# Swapping side chains in a minibinder against D-aminoacyl-tRNA deacylase

A lone tryptophan sits on a helix of D-aminoacyl-tRNA deacylase from Clostridium sp., near a strand that pairs with the third strand of a 92-residue minibinder. Every structure here, and every gain, loss or tie, is a computational estimate rather than a measurement.

Target sequence: MKVVVQRSKKSSVKVTDKVVGSINHGLVLLVSFTAEDSSKEIDWMINKILHLRIFDDENKIMNKSVLDVTGEILSISQFTLYANCNKGCRPSYQKALNGRDANTLYQEFNRKLKKYIHVEEGIFGSDMLVNIENDGPVTIILEKNKEVC

Starting binder: HDDEDEDEDQAAQDAADLAEIARLFAENEGKPFPRLKRRFFGPGANPRASVRYDPETGLVVLTFESEAGNIKIIAQFTPAQFLRLVRAVLAQ

This is the structural model for those sequences.
Amino acid sequence: MKVVVQRSKKSSVKVTDKVVGSINHGLVLLVSFTAEDSSKEIDWMINKILHLRIFDDENKIMNKSVLDVTGEILSISQFTLYANCNKGCRPSYQKALNGRDANTLYQEFNRKLKKYIHVEEGIFGSDMLVNIENDGPVTIILEKNKEVC
Amino acid sequence: HDDEDEDEDQAAQDAADLAEIARLFAENEGKPFPRLKRRFFGPGANPRASVRYDPETGLVVLTFESEAGNIKIIAQFTPAQFLRLVRAVLAQ
């Protein structure tokens, strides 16, 4: 699975010109899955996201997590994170998980994340307009796949 | 004109911050890498690590990749943010 983490001020998602999710301060997550992803990759990813020290302390040093600052999360599904453009400008999505199975993993990810922090969501499979105030900027790209032995 | 002066001041500050980052890495024989690794990747692993400056975005790019290739972390910072972080991990 792959997640793009952006430190955020105000951010929101619209579907059909209506705001369906918004946060004031925290993280925006762009989330995608592969066919080999399981609860194991989800659990690793949640723990990593919640404990990333990318928020400033009183000395302007990134020592605080999203939990430490009582932040919020805007979670957005984004299958195009697995775009392969290595052989041209036409993206390939062969590694991306199909819609129904991806939604199952996405819902598990959000459900588990909500145990620890306030989470706002987009609508899976919809055309979305996402407005992100990246604060910094600070962007972290996290990838966790099944280990090949 | 004010925008041009502000861009030149920021570029000069970024260049100074990048020079100081390079000096700290060289003076400490690359010691910031294992400490940054522990912060972002975690203990008990030996990932490949690199740092580069991207002049197109104006950001420092820190990359970790596990030996098995199943974990990748790419973090982006302004030069000022990264310099503060380098100083903090050297003070540990």
């Amino acid at each position: 699975m792959k997640v793009v983490v952006q430190r955020s001020k105000k951010s929101s998602v619209k579907v059909t010109d209506k705001v369906v999710g918004s946060i004031n301060h925290g993280l925006v997550l762009l989330v995608s899955f592969t066919a080999e992803d399981s609860s194991k990759e989800i659990d690793w990813m949640i723990n990593k996201i919640l404990h990333l020290r990318i928020f400033d302390d009183e000395n302007k040093i990134m020592n605080k997590s999203v939990l430490d600052v009582t932040g919020e999360i805007l979670s957005i599904s984004q299958f195009t994170l697995y775009a392969n453009c290595n052989k041209g400008c036409r993206p390939s999505y062969q590694k991306a998980l199909n819609g129904r199975d991806a939604n199952t993993l996405y819902q598990e990810f959000n459900r588990k994340l909500k145990k620890y922090i306030h989470v706002e969501e987009g609508i899976f499979g919809s055309d979305m307009l996402v407005n992100i105030e990246n604060d910094g900027p600070v962007t972290i790209i996290l990838e966790k796949n099944k280990e090949v032995c | 004109h004010d925008d041009e002066d502000e861009d030149e001041d920021q570029a000069a500050q970024d260049a100074a911050d990048l020079a100081e980052i390079a000096r700290l890495f060289a003076e400490n024989e690359g010691k910031p890498f294992p400490r940054l690794k522990r912060r972002f990747f975690g203990p008990g692993a030996n990932p490949r690590a690199s740092v580069r400056y991207d002049p197109e975005t104006g950001l420092v790019v820190l990359t970790f990749e596990s030996e098995a290739g199943n974990i990748k972390i790419i973090a982006q910072f302004t030069p000022a943010q990264f310099l503060r972080l380098v100083r903090a991990v050297l003070a540990q």

Each mutant carries swaps in the binder and is compared with the parent, the best design so far.

## K72->S/I73->L

This mutant looks like a far worse binder than the parent in the prediction. In the parent's third strand, K72 makes a backbone hydrogen bond with target E143, and I73 packs against target L142. The mutant has no reliable modelled placement. Both swaps may weaken the strand, since serine and leucine favor that shape only modestly.

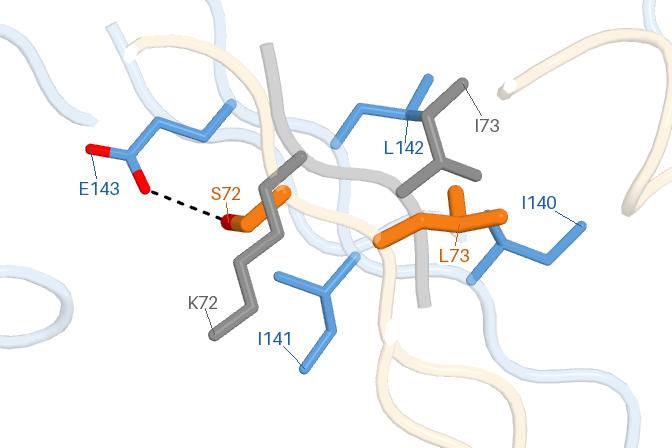
K72->S/I73->L near target I140, I141, L142 and E143, with old side chains gray, new ones orange and target residues blue. Dashes in these pictures mark polar contacts in a single prediction; the text follows the consensus of the predictions, so the two can differ.

## I74->T/A75->G

Judged against the parent, this mutant's predicted hold on the target is firmer. T74 keeps the backbone bond to target I141, and G75, like the alanine, only grazes target T139 and I140. New packing appears elsewhere: binder K72, F77 and L85 meet target E143, I140 and M62, respectively. Smaller side chains may let the strand settle closer. Both swaps carry forward into the new parent.

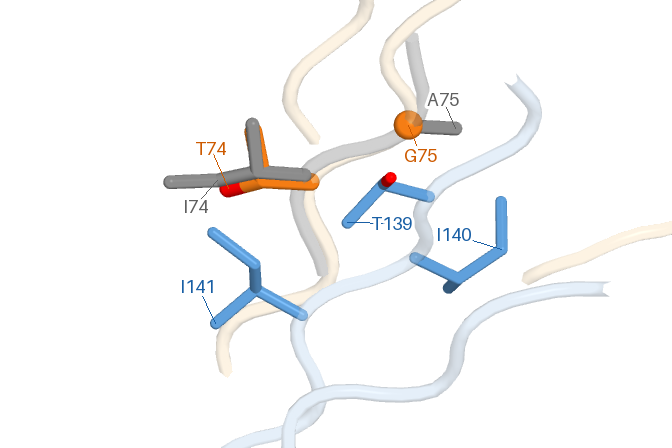
I74->T/A75->G beside target T139, I140 and I141.

## N70->D/R87->E

After these swaps, the binder is expected to show a large loss in affinity. N70, in the loop before the third strand, bonds backbone to backbone with target N145 and packs against it and target E147. R87, in the third helix, has no lasting target contact. The mutant cannot be placed with confidence, so contacts offer no explanation, though both swaps make the binder more negative.

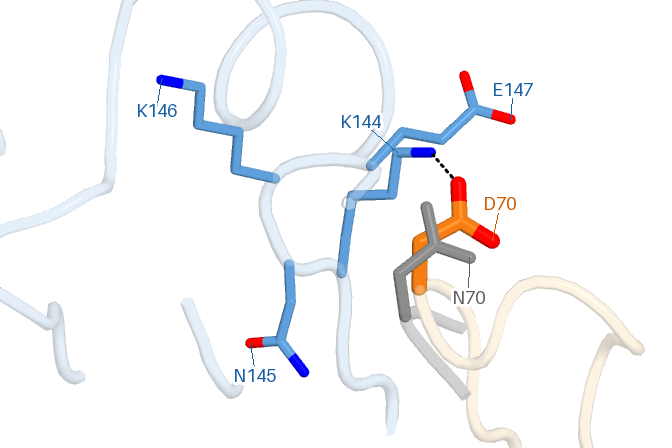
N70->D beside target K144, N145, K146 and E147.

## N70->D/Q76->F

The predicted effect on binding is negative. D70 keeps the backbone bond and gains a salt bridge to target K144, but lies near the like charge of target E147. F76 retains the strand's bond to target T139 and adds packing on target T139 and I141. Charge repulsion, or binder F77 losing touch with target M62, may outweigh the additions.

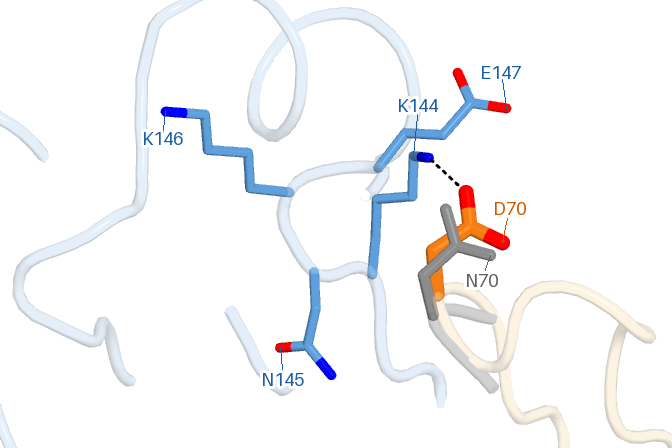
N70->D among target K144, N145, K146 and E147.

## N70->K/Q81->Y

With these swaps, the binder is expected to rank below the parent. K70 keeps the asparagine's main contacts. In the third helix, Q81 touches target G136 and bonds to the backbone of target P137, whereas Y81 hydrogen-bonds to target R7 and D56 and packs on target R7, M62 and V138. Binder F77 again leaves target M62, so the bulky ring may be displacing useful packing.

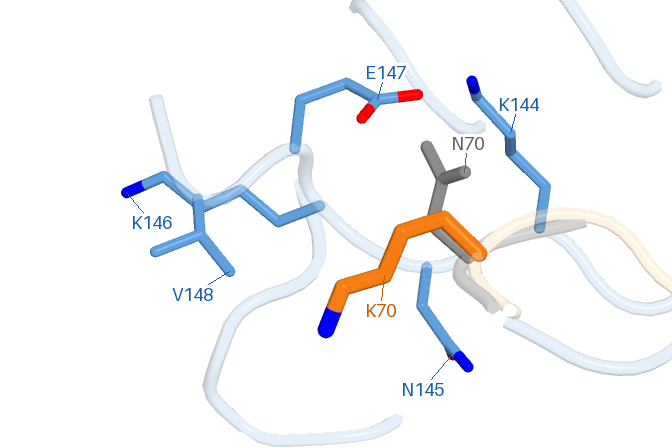
N70->K with target K144 through V148.

## R39->N/R84->F

This mutant looks like a weaker binder in the model. R39, in the second helix, hydrogen-bonds to target N63 and the backbone of target M62, despite the like charge of nearby target R53. The shorter N39 keeps only the M62 bond. In the third helix, F84 trades the arginine's bond to the target K60 backbone for packing on target K60 and I61. These loop sites may prefer long hydrogen-bond donors.

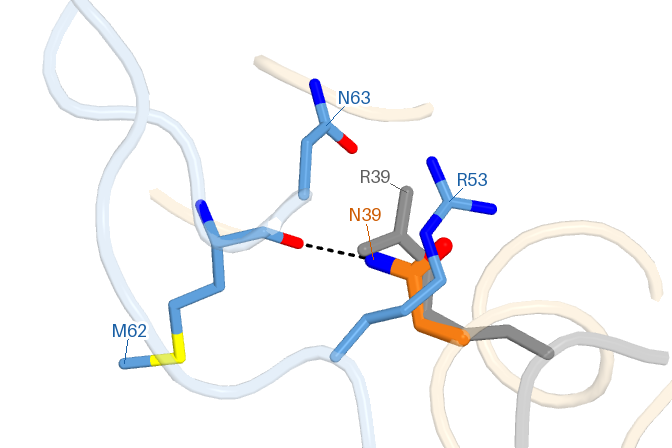
R39->N near target R53, M62 and N63.

## R39->N/F41->V

Against the parent, the modelled hold is far looser. N39 now bonds to the backbones of target R53 and M62 but again misses target N63. V41 keeps the phenylalanine's backbone bond to target K48, while binder F40 loses its own, and binder L85 leaves target M62. Replacing a ring with valine, which suits helices poorly, may disturb the second helix.

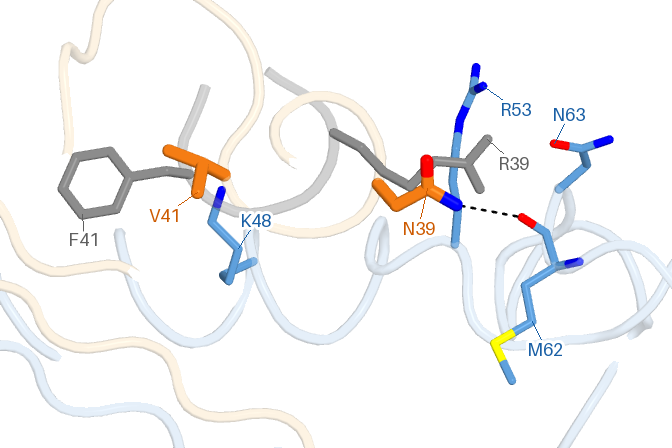
R39->N/F41->V with target K48, R53, M62 and N63.

## K72->E/T74->I

The binder's computed affinity drops sharply. Both strand positions keep their backbone bonds, but E72 replaces the lysine's packing on target E143 with a like charge beside it, a plausible source of repulsion. The restored I74 packs on target I141, while binder R84 loses its bond to target K60.

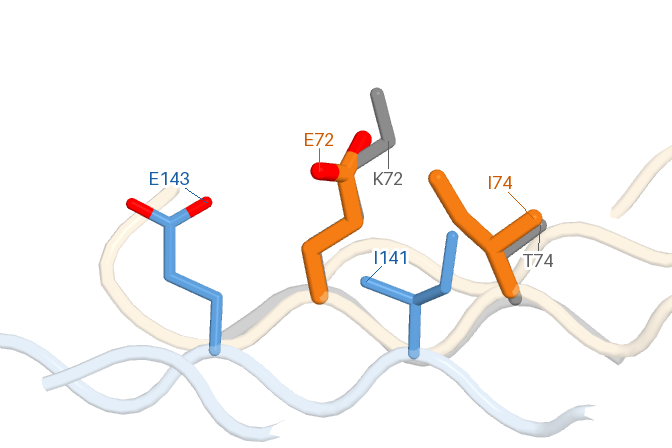
K72->E/T74->I opposite target I141 and E143.

## F41->W/A88->T

The predicted effect on binding is neutral. W41 preserves the backbone bond to target K48, and in the third helix T88 packs on target I61, which the alanine only brushes. A larger ring and a little extra packing seem tolerated together. The parent stays.

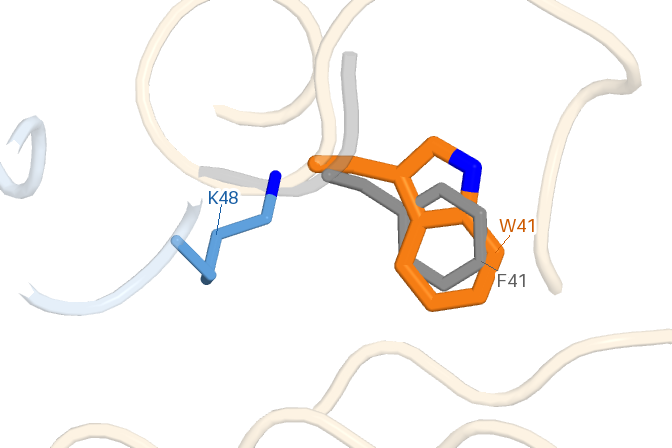
F41->W beside target K48.

## R39->Q/F41->M

This mutant is predicted to bind less well than the parent. Q39 sheds the positive charge near target R53 and bonds to the backbones of target R53 and M62, but lacks the bond to target N63. M41 loses the bond to target K48 and hardly reaches it. Those losses may cost more than the charge relief returns.

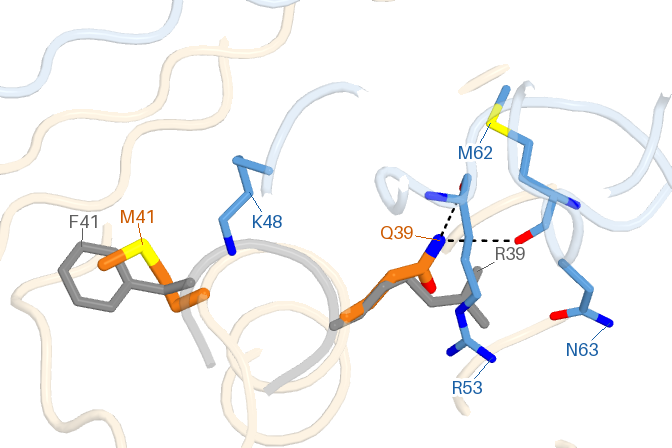
R39->Q/F41->M with target K48, R53, M62 and N63.

## R39->L/K72->R

The prediction makes this mutant a poorer binder. L39 packs on target R53, but its hydrocarbon side chain cannot make the arginine's hydrogen bonds. R72 keeps the lysine's charge and its contacts with target E143. Binder R84 and L85 also lose their contacts with target K60 and M62, suggesting a looser fit along that loop.

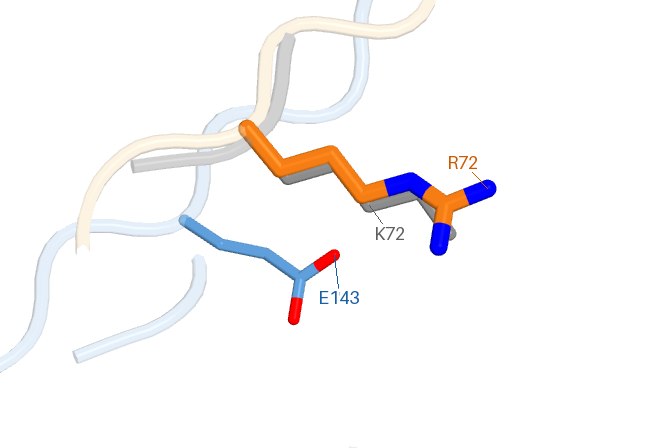
K72->R opposite target E143.

## K72->Y/Q76->S

This mutant's predicted grip is much looser than the parent's. Both positions normally pair with the target strand, at E143 and T139, but no dependable bound arrangement emerges. Losing the positive charge opposite target E143 may contribute, though there are no contacts to check this against.

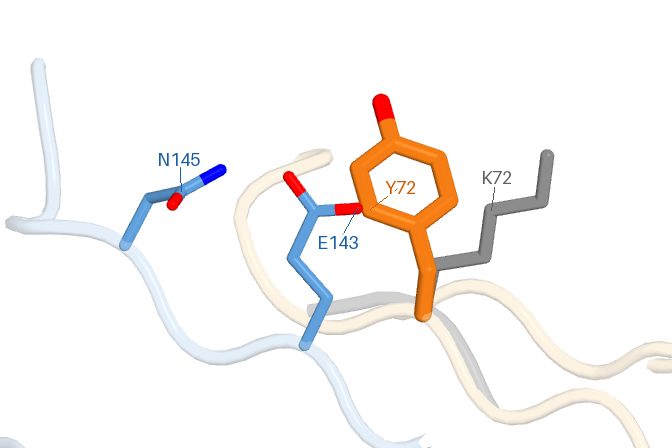
K72->Y near target E143 and N145.

## N70->S/R84->Y

After these swaps, the binder is expected to lose affinity. S70 keeps the backbone bond to target N145 and still touches target E147, but no longer packs on N145. Y84 gives up the bond to target K60 and finds no stable partner. Either loss could explain the decline.

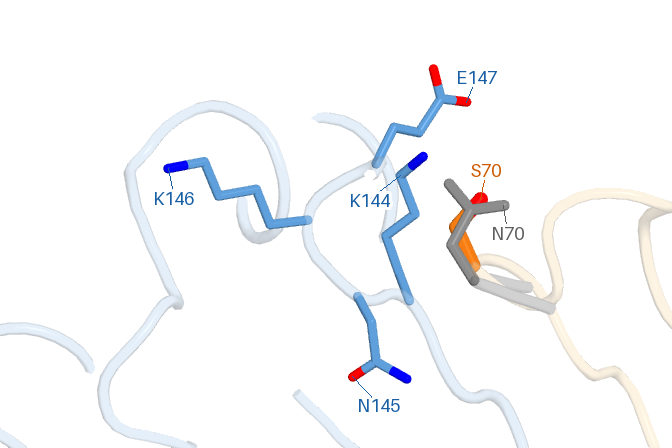
N70->S beside target K144, N145, K146 and E147.

## N70->Q/I71->W

The computed effect on binding is strongly negative. Q70 keeps its backbone bond to target N145 but loses the packing there. W71, in the third strand, touches target W44 and K144, as the isoleucine does. Farther off, binder F40 loses its bond to target K48 and binder L85 leaves target M62. Although other contacts form, the large ring may push the binder out of position.

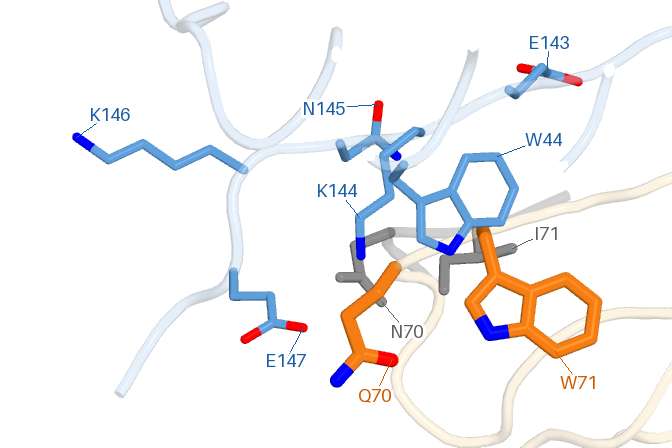
N70->Q/I71->W with target W44 and E143 through E147.

## D9->E/T78->P

With these swaps, the binder is expected to rank above the parent. Position 9, in the first helix, has no consistent target contact before or after. In the loop following the third strand, T78 only skims target G136 and P137, whereas P78 packs on P137. Binder R39 gains packing and a backbone-directed bond at target R53, and binder Q81 bonds to target R7. Proline may stiffen the loop in a helpful shape, though its effect is not isolated. Both swaps carry forward.

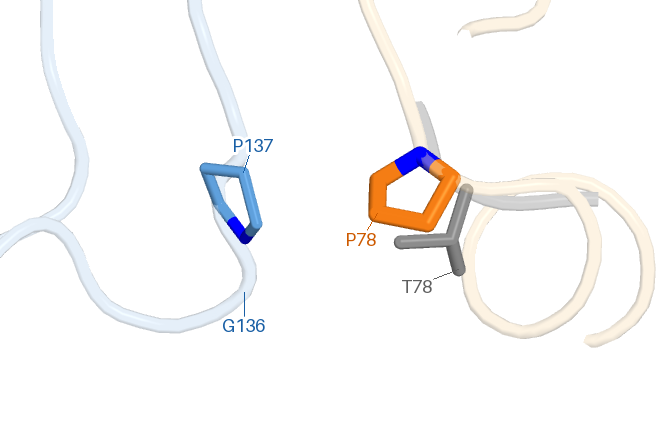
T78->P beside target G136 and P137.

## F41->L/A88->P

This mutant looks like a far weaker binder than the new parent in the model. L41 keeps the backbone bond to target K48. P88 packs on target I61, whereas the parent's alanine packs on target M62, and binder R39 loses its bond to target R53. Proline lacks the backbone hydrogen a helix needs and may distort the third helix.

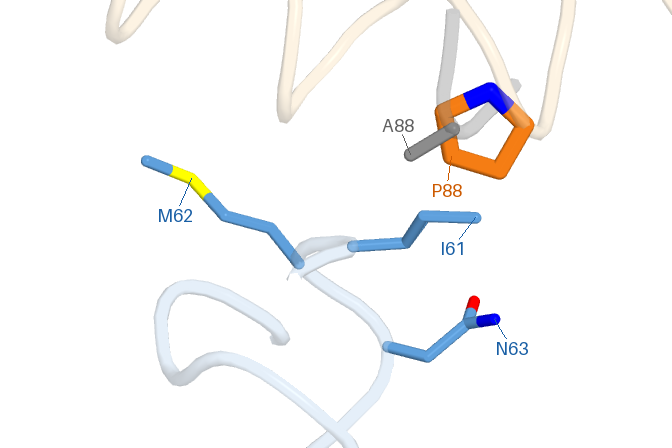
A88->P near target I61, M62 and N63.

## The resulting design

The best design carries D9->E/I74->T/A75->G/T78->P. It is predicted to bind better than the starting binder, with a confidently modelled interface.

Final sequence: HDDEDEDEEQAAQDAADLAEIARLFAENEGKPFPRLKRRFFGPGANPRASVRYDPETGLVVLTFESEAGNIKITGQFPPAQFLRLVRAVLAQ

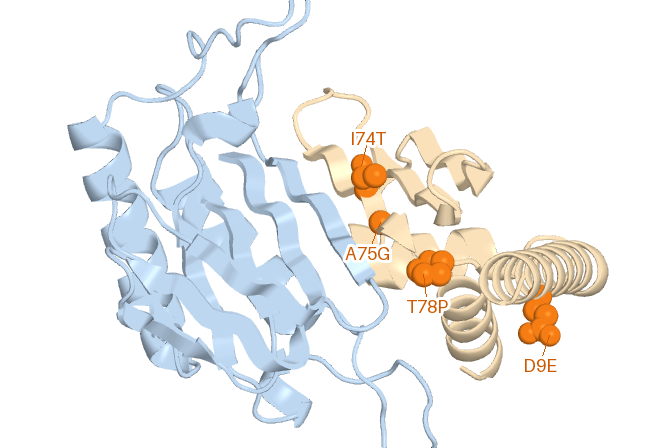
The final complex, with the target pale blue, the binder pale orange and the side chains that differ from the start as orange spheres.

## What this target wants

The predictions favor backbone pairing from binder positions 70, 72, 74 and 76 to target N145, E143, I141 and T139. Along this stretch they favor asparagine at 70, isoleucine at 71 and 73 against target W44 and L142, lysine at 72, and the smaller threonine and glycine at 74 and 75. Beyond it, F77 covers target V138 and I140, and P78 meets target P137.

On the binder's helices, the predictions favor long hydrogen-bond donors: R39 toward target R53, M62 and N63, Q81 toward target R7, and R84 toward target D56 and K60. Binder F40 and an aromatic residue at 41 offer their backbones to target K48, while binder L85 and A88 pack on target M62.

They disfavor acids at binder positions 70 and 72, bulky rings at 71, 72, 76, 81 and 84, shorter neutral residues at 39, and proline at 88. Because every swap comes with a partner, these preferences are inferred from pairs, and added contacts alone do not ensure better predicted binding.